# Nanobody substitutions against the Rieske subunit of cytochrome b-c1

Target, mitochondrial cytochrome b-c1 complex subunit Rieske: MTFMWTGKPLFVRHRTEKEITAEQNIALSELRDPQHDKDRVTNPTWVIIIGVCTHLGCVPIANAGDYGGYYCPCHGSHYDASGRMRKGPAPLNLEVPYYEFPDEDTVIVG

Starting nanobody, numbered sequentially: QVQLQESGGGLVQAGGSLRLSCAASGYTGDIDYMGWYRQAPGKEREFVAAIFIKDGTDYADSVKGRFTISRDNAKNTVYLQMNSLKPEDTAVYYCAAHFPDIGPELYWGQGTQVTVSS

Predicted starting complex, target first:
Amino acid sequence: MTFMWTGKPLFVRHRTEKEITAEQNIALSELRDPQHDKDRVTNPTWVIIIGVCTHLGCVPIANAGDYGGYYCPCHGSHYDASGRMRKGPAPLNLEVPYYEFPDEDTVIVG
Amino acid sequence: QVQLQESGGGLVQAGGSLRLSCAASGYTGDIDYMGWYRQAPGKEREFVAAIFIKDGTDYADSVKGRFTISRDNAKNTVYLQMNSLKPEDTAVYYCAAHFPDIGPELYWGQGTQVTVSS
């Protein structure tokens, strides 16, 4: 799902058990911007990230690319289902904003 | 209403070639991403190739050097030239496109079957 937040796209992704397990199993040594999946989420089922490519600021496309996550069409950056940088020119993972889940149907961002 | 129509699938012997086409219709604005994905029986859909802004291209490692993606902008059509085909390339091949003026989602074709016999 994509929302607008503070003038930026906000991606909210519901992950399957398979997606969660796959992202938790990625070794930090494989990552250009090392960050364990557990440190990017509060509930592994939900990924909340800013949809601004860290290369030059284009909006990535969800469910595209080779890593089951996001793909930036401007210069071909691939992000995984945790929003982490996996291939291409971008230097950093997609940003995780501050957010809270007051209940299972509600998220408050910022 | 936007539609993507794949064509060019079929049965081919290992070592052979096929050329897939995907035409976008019902849309006159820009297309900033067109790509090919495939799904074999019992497996998840996987990335094959993409063509994006300024004809930048990207390929899955398993097809690099054998498959070539290209585009005819005048026809809003993307092509996938598949050479040196192997039985493991057998799958339904799906075209995908992104239309920035419509929204953030990919649009998907219905798929075309490619079967590579040994």

All structures and binding outcomes here are computed, not measured.

## Step 1: Gly56 to Lys

Should Gly56 become Lys, predicted recognition of the target deteriorates sharply. This CDR2 glycine has no steady target contact, and the variant cannot be placed confidently, so contacts don't explain the loss.

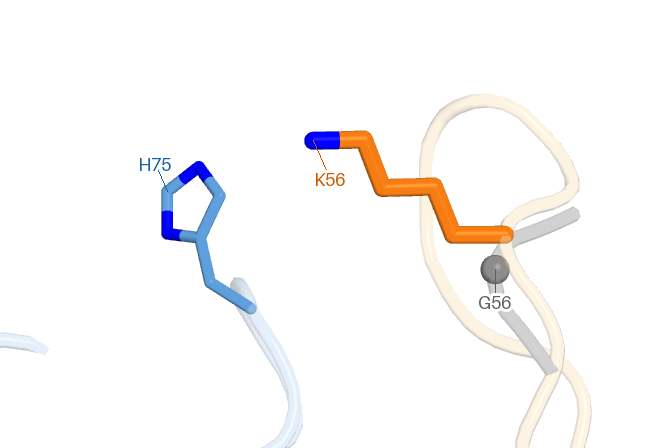
Gly56 to Lys near target His75, with old side chains gray, new ones orange and target residues blue. In every panel, a dashed line is a polar contact in that particular model; the discussion ignores those that don't recur across predictions.

## Step 2: Asp58 to Phe

With Phe replacing Asp58 in CDR2, the binder is predicted to badly underperform the parent sequence. Asp58 hydrogen-bonds to target His78 and forms a salt bridge with target Lys87. A phenyl ring can do neither, which may explain why no reliable pose emerges.

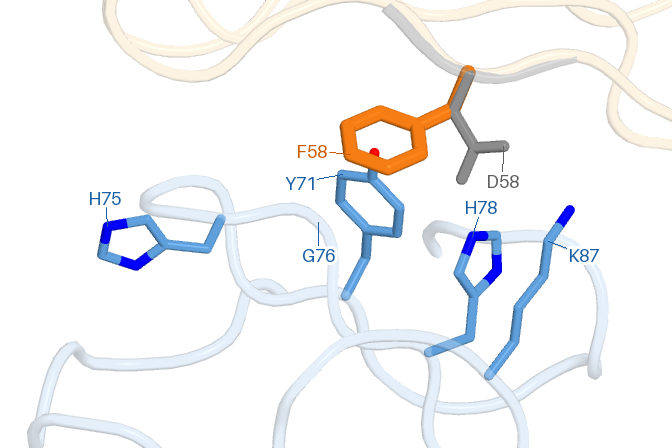
Asp58 to Phe, overlaid on the parent pose, with target Tyr71, His78 and Lys87.

## Step 3: Asp58 to Ser

In simulations, the Asp58 to Ser variant is predicted to bind far less favorably than the parent sequence. Its placement is uncertain. Serine is polar but short and neutral, so it probably cannot replace the carboxylate's bonds to target His78 and Lys87.

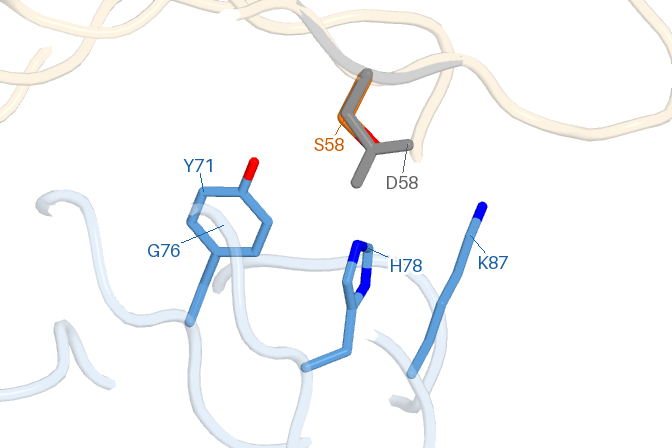
Asp58 to Ser, overlaid on the parent pose, with target His78 and Lys87.

## Step 4: Phe52 to Trp, Leu106 to Ile

Relative to the parent sequence, these substitutions make the predicted interaction much weaker. Phe52 in CDR2 lies against target Tyr71 and Pro73 through Gly76, while Leu106 in CDR3 meets target Ile61 and Ala64. Either the bigger ring or the shifted branch could spoil the fit, but no dependable complex shows which.

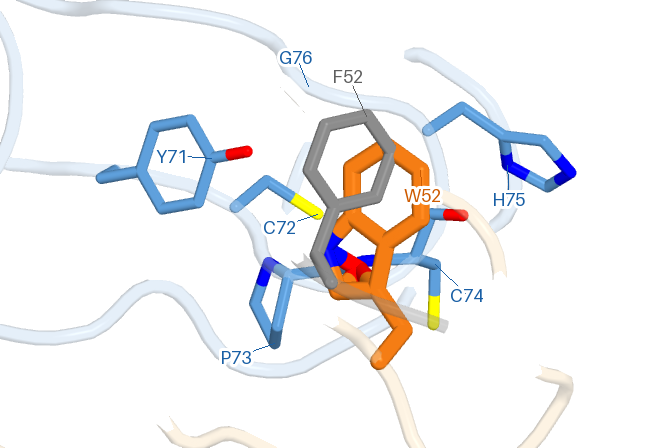
Phe52 to Trp beside target Tyr71 through Gly76.

## Step 5: Phe52 to Gly, Asp58 to Asn

Should both substitutions be made, predicted recognition falls steeply. Gly52 only grazes target Pro73, and binder Ile53 loses target Cys74. Asn58 hydrogen-bonds to target His78 and the Gly76 backbone but has no salt bridge with Lys87. Lost packing and lost charge could both contribute.

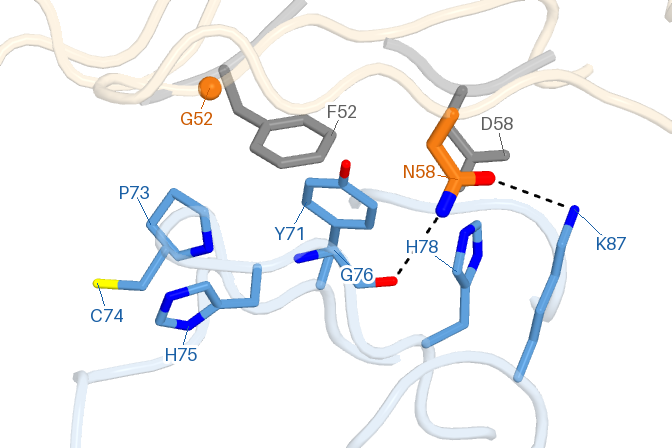
Phe52 to Gly and Asp58 to Asn with target Pro73, Gly76, His78 and Lys87.

## Step 6: Tyr33 to Trp, Pro104 to Arg

With Trp33 and Arg104 in place, the binder is expected to fall far short of the parent sequence. Tyr33 in CDR1 rests on target Ile61 and Tyr71, and Pro104 in CDR3 on target Thr2. Both replacements are larger, so crowding is plausible, though the pose is too uncertain to tell.

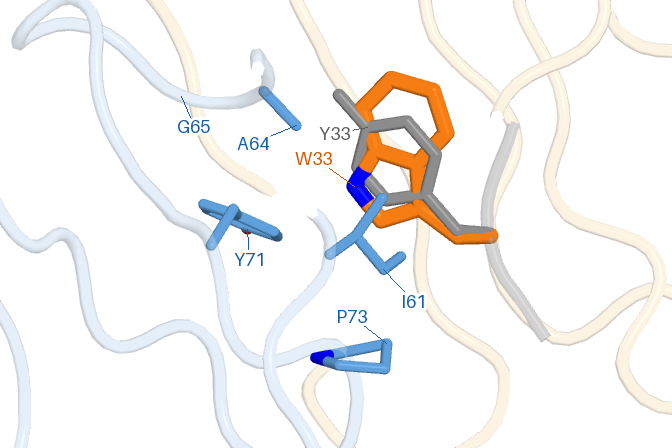
Tyr33 to Trp, overlaid on the parent pose, with target Ile61, Tyr71 and Pro73.

## Step 7: Phe52 to Met, Pro104 to Thr

In simulations, this variant is predicted to bind more favorably than the parent sequence, and replaces it. Met52 keeps the ring's contacts except target Cys74. Thr104 adds a hydrogen bond to target Thr2, packing on Phe11 and a backbone hydrogen bond with Ala62. Unlike proline, threonine offers a hydroxyl and a backbone NH, which may help, although neither substitution is tested alone.

Elsewhere, binder Asp61 gains a salt bridge with target Lys87, while binder Ile53 loses target Pro73 and Cys74.

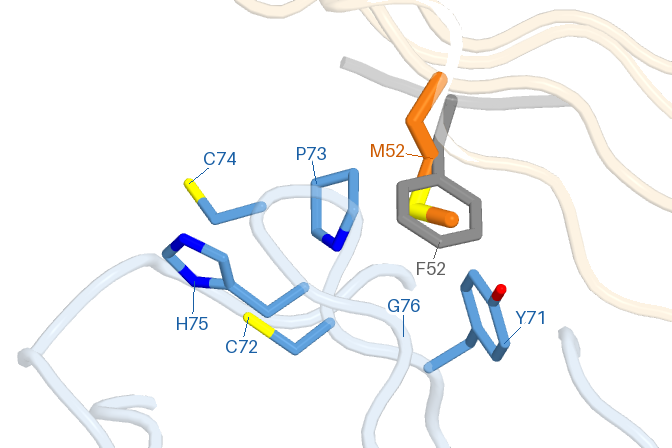
Phe52 to Met beside target Tyr71 through Gly76.

## Step 8: His98 to Leu, Thr104 to Val, Leu106 to Val

Relative to the parent sequence, these CDR3 substitutions greatly weaken the predicted interaction. No convincing pose results. His98 and Leu106 both cover target Ile61, and Val104 lacks the hydroxyl for bonding to target Thr2, so any of them could be responsible.

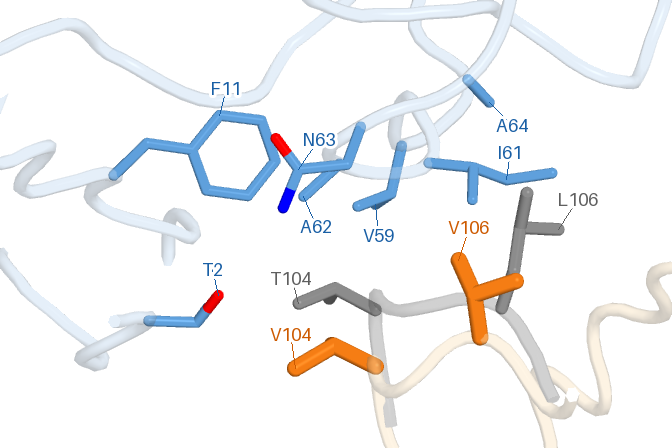
Thr104 to Val and Leu106 to Val, overlaid on the parent pose, with target Thr2, Ile61 and Ala64.

## Step 9: Tyr33 to Phe, Thr104 to Ser, Leu106 to Met

Should these substitutions be made, predicted recognition worsens greatly. Phe33 keeps target Ile61 and Tyr71 but loses Pro73, and Met106 retains leucine's partners. Ser104 loses threonine's hydrogen bonds and only brushes the target. Threonine's methyl may help seat the loop, but its role isn't isolated.

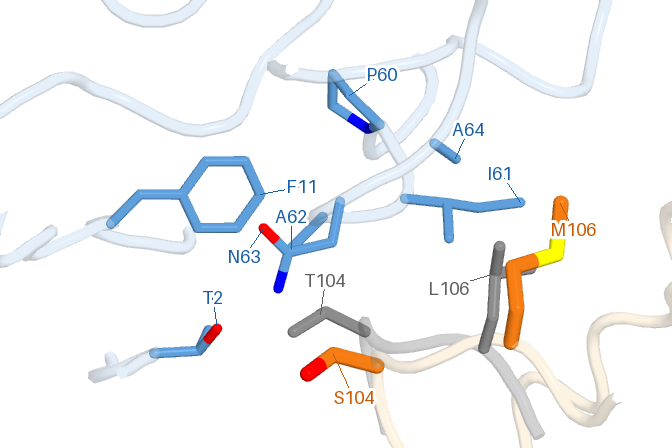
Thr104 to Ser and Leu106 to Met with target Thr2, Ile61, Ala62 and Ala64.

## Step 10: Asp32 to Asn

With Asn replacing Asp32 in CDR1, the binder is predicted to underperform the parent sequence. Both residues sit against target Pro73, so contacts don't explain the decline.

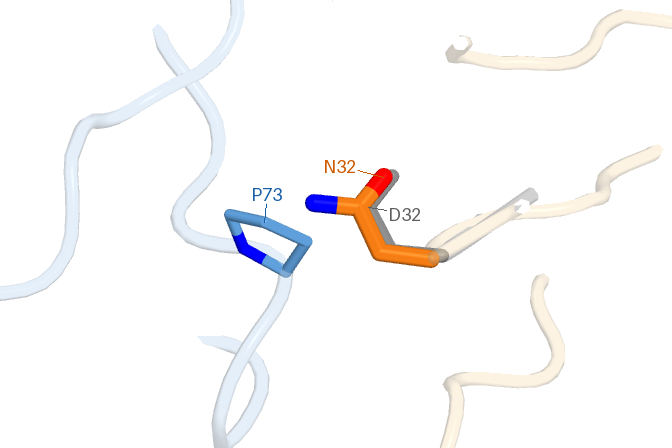
Asp32 to Asn beside target Pro73.

## Step 11: Glu105 to Met

In simulations, the Glu105 to Met variant is expected to bind much less favorably than the parent sequence. This CDR3 glutamate only skims target Ile61 and Ala62, yet the variant has no trustworthy pose. Such light contacts leave the loss unexplained.

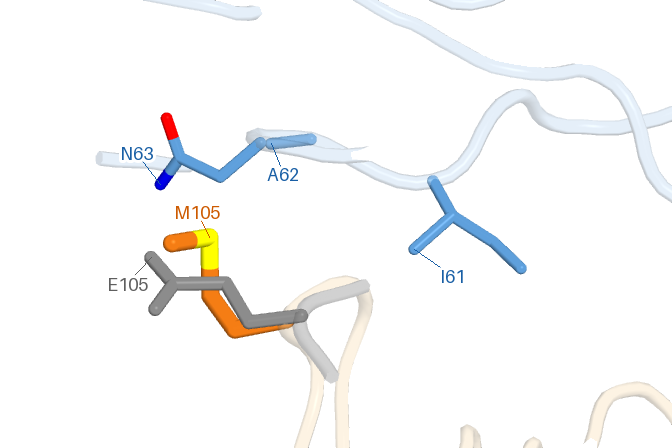
Glu105 to Met near target Ile61, Ala62 and Asn63.

## Step 12: Thr104 to Val, Leu106 to Phe

Relative to the parent sequence, this pair makes the modelled interaction far weaker. The binding geometry is unresolved. Val104 cannot form the side-chain hydrogen bond to target Thr2, and Phe106 may be too broad for target Ile61 and Ala64.

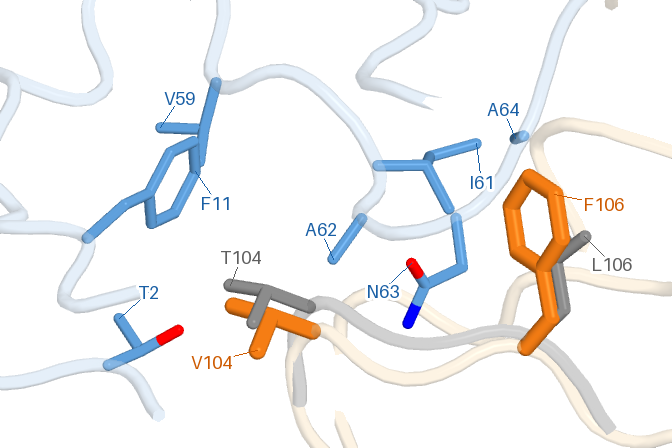
Thr104 to Val and Leu106 to Phe, overlaid on the parent pose, with target Thr2, Ile61 and Ala64.

## Step 13: Asp58 to Val

Should Asp58 become Val, predicted recognition drops sharply. Asp58 now hydrogen-bonds to target Tyr71 as well as His78, and still pairs with Lys87. Valine's side chain offers none of this and yields no credible pose, again suggesting the site prefers a carboxylate.

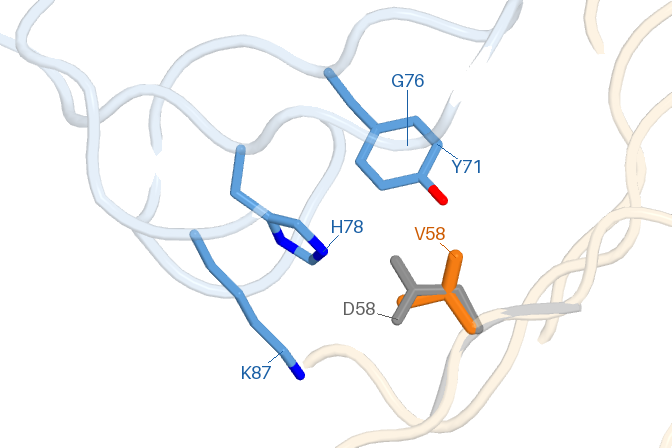
Asp58 to Val, overlaid on the parent pose, with target Tyr71, His78 and Lys87.

## Step 14: Asp30 to Gly, Met52 to Leu, Lys54 to Gly

With these substitutions in place, the binder roughly matches the parent sequence in predicted binding, and they are not kept. Positions 30 (CDR1) and 54 (CDR2) have no steady target contact before or after. Leu52 loses target Gly76 but keeps Tyr71, Pro73 and His75, suggesting another medium-sized hydrophobic residue can serve.

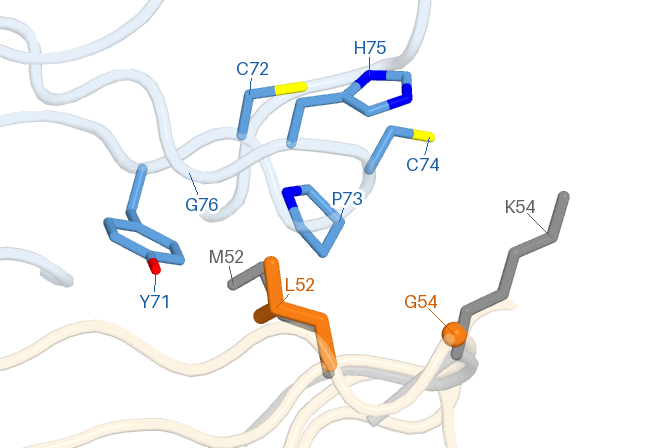
Met52 to Leu and Lys54 to Gly near target Tyr71 through Gly76.

## Step 15: Gly56 to Lys, Phe99 to Asp, Asp101 to Ser

In simulations, this variant is predicted to bind more favorably than the parent sequence, and all its substitutions carry forward. Lys56 hydrogen-bonds to the backbone of target Cys74, while Met52 loses target His75. CDR3 positions 99 and 101 have no steady target contact before or after.

Lys56 alone fared very poorly in step 1, so its effect apparently depends on the surrounding sequence, and the new bond cannot simply take the credit.

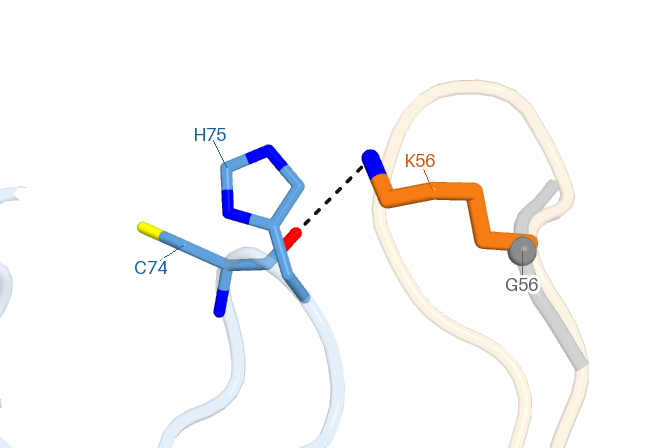
Gly56 to Lys beside target Cys74 and His75.

## Step 16: Asp32 to Phe, Thr104 to Asn

Relative to the parent sequence, this pair makes the predicted interaction neither clearly stronger nor weaker, and is dropped. Phe32 loses target Pro73, and Lys56 loses its bond to target Cys74. Asn104 gives up target Thr2 and Phe11 but keeps the Ala62 backbone bond and adds a hydrogen bond to the Pro60 backbone. That may compensate, as may new packing on target Tyr71 and His75.

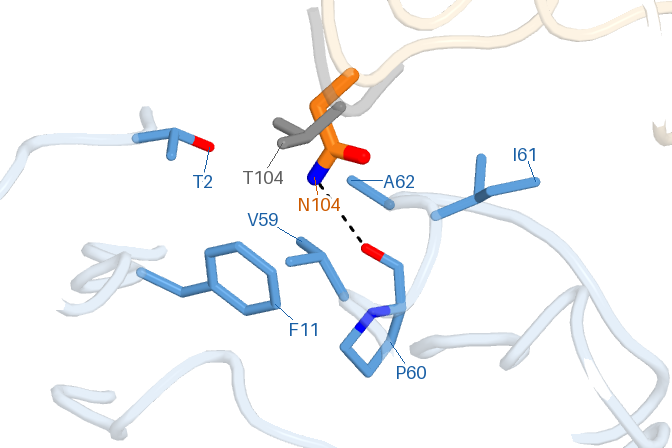
Thr104 to Asn with target Thr2, Phe11, Pro60 and Ala62.

## Step 17: Leu106 to Phe

Should Leu106 alone become Phe, predicted recognition deteriorates severely. Leucine fits against target Ile61 and Ala64, whereas the variant cannot be positioned reliably. A rigid ring probably suits this hydrophobic patch poorly.

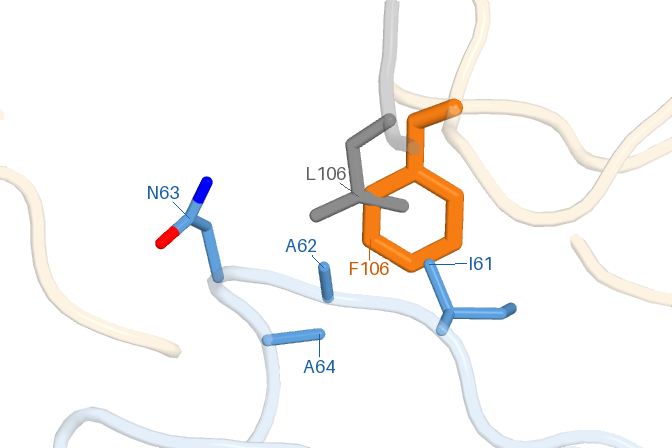
Leu106 to Phe beside target Ile61 through Ala64.

## Step 18: Lys56 to Arg

With Arg replacing Lys56, the binder is expected to about match the parent sequence, which stays. Arginine trades the hydrogen bond to target Cys74 for packing against His75, suggesting that bond is dispensable.

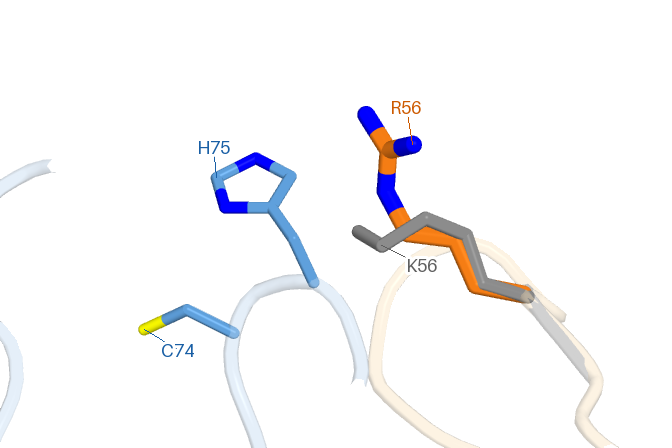
Lys56 to Arg beside target Cys74 and His75.

## Step 19: Tyr33 to Leu

In simulations, the Tyr33 to Leu variant is expected to bind more favorably than the parent sequence, and is kept. Leu33 touches the same target residues, Ile61, Tyr71 and Pro73. Binder Phe47 and Ala50 gain target Tyr71, while Met52 trades it for His75. The smaller side chain may let these neighbors settle more closely.

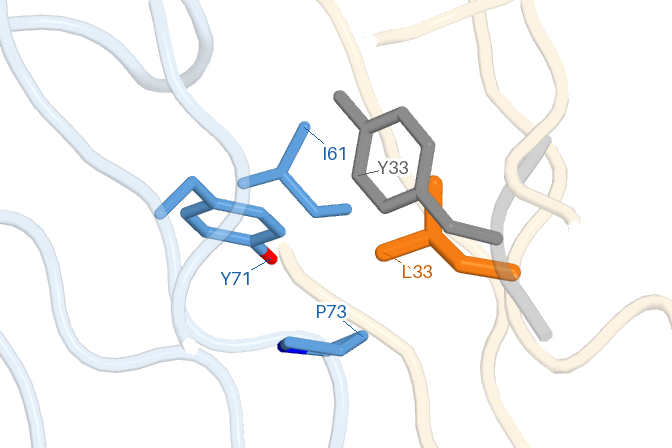
Tyr33 to Leu with target Ile61, Tyr71 and Pro73.

## The resulting design and what the target wants

The best design overall comes from step 19: QVQLQESGGGLVQAGGSLRLSCAASGYTGDIDLMGWYRQAPGKEREFVAAIMIKDKTDYADSVKGRFTISRDNAKNTVYLQMNSLKPEDTAVYYCAAHDPSIGTELYWGQGTQVTVSS

It carries Leu33, Met52, Lys56, Asp99, Ser101 and Thr104, and is predicted to bind far better than the start, with a confidently modelled interface.

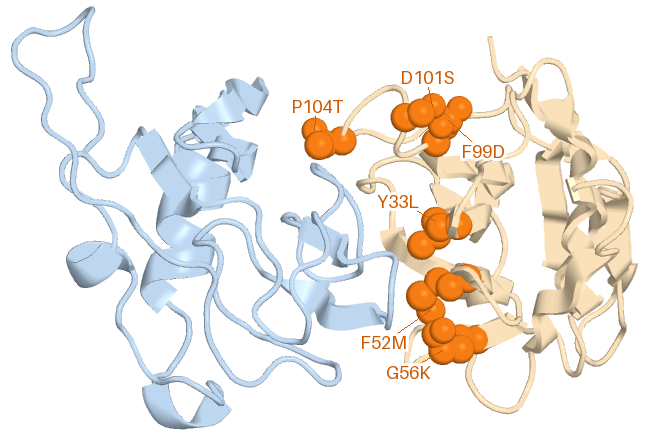
The final complex, with the target pale blue, the binder pale orange and substituted side chains as orange spheres.

The predictions favor medium-sized hydrophobic side chains at the center: Leu33 on target Ile61, Tyr71 and Pro73, Met or Leu at 52 on target Pro73 and His75, and Leu106 on target Ile61 and Ala64.

Around these they favor polar residues. Asp58, which ends up hydrogen-bonded to target Tyr71 and His78, beats every replacement tried. Position 104 suits Thr, or possibly Asn, both bonding to the target's Ala62 backbone. Position 56 accepts Lys or Arg in the later background.

Binder His98 also covers target Ile61. Framework residues contribute too, though none is varied: Tyr37 bonds to the target's Gly65 backbone, Phe47 packs on target Gly65, Asp66, Tyr71 and His78, and Asp61 pairs with target Lys87.

The predictions argue against replacing Asp58, or introducing Phe106, Met105 or Asn32. Trp at 33 or 52, Gly52, and Val, Ser or Arg at 104 also look risky, although they appear only alongside other substitutions.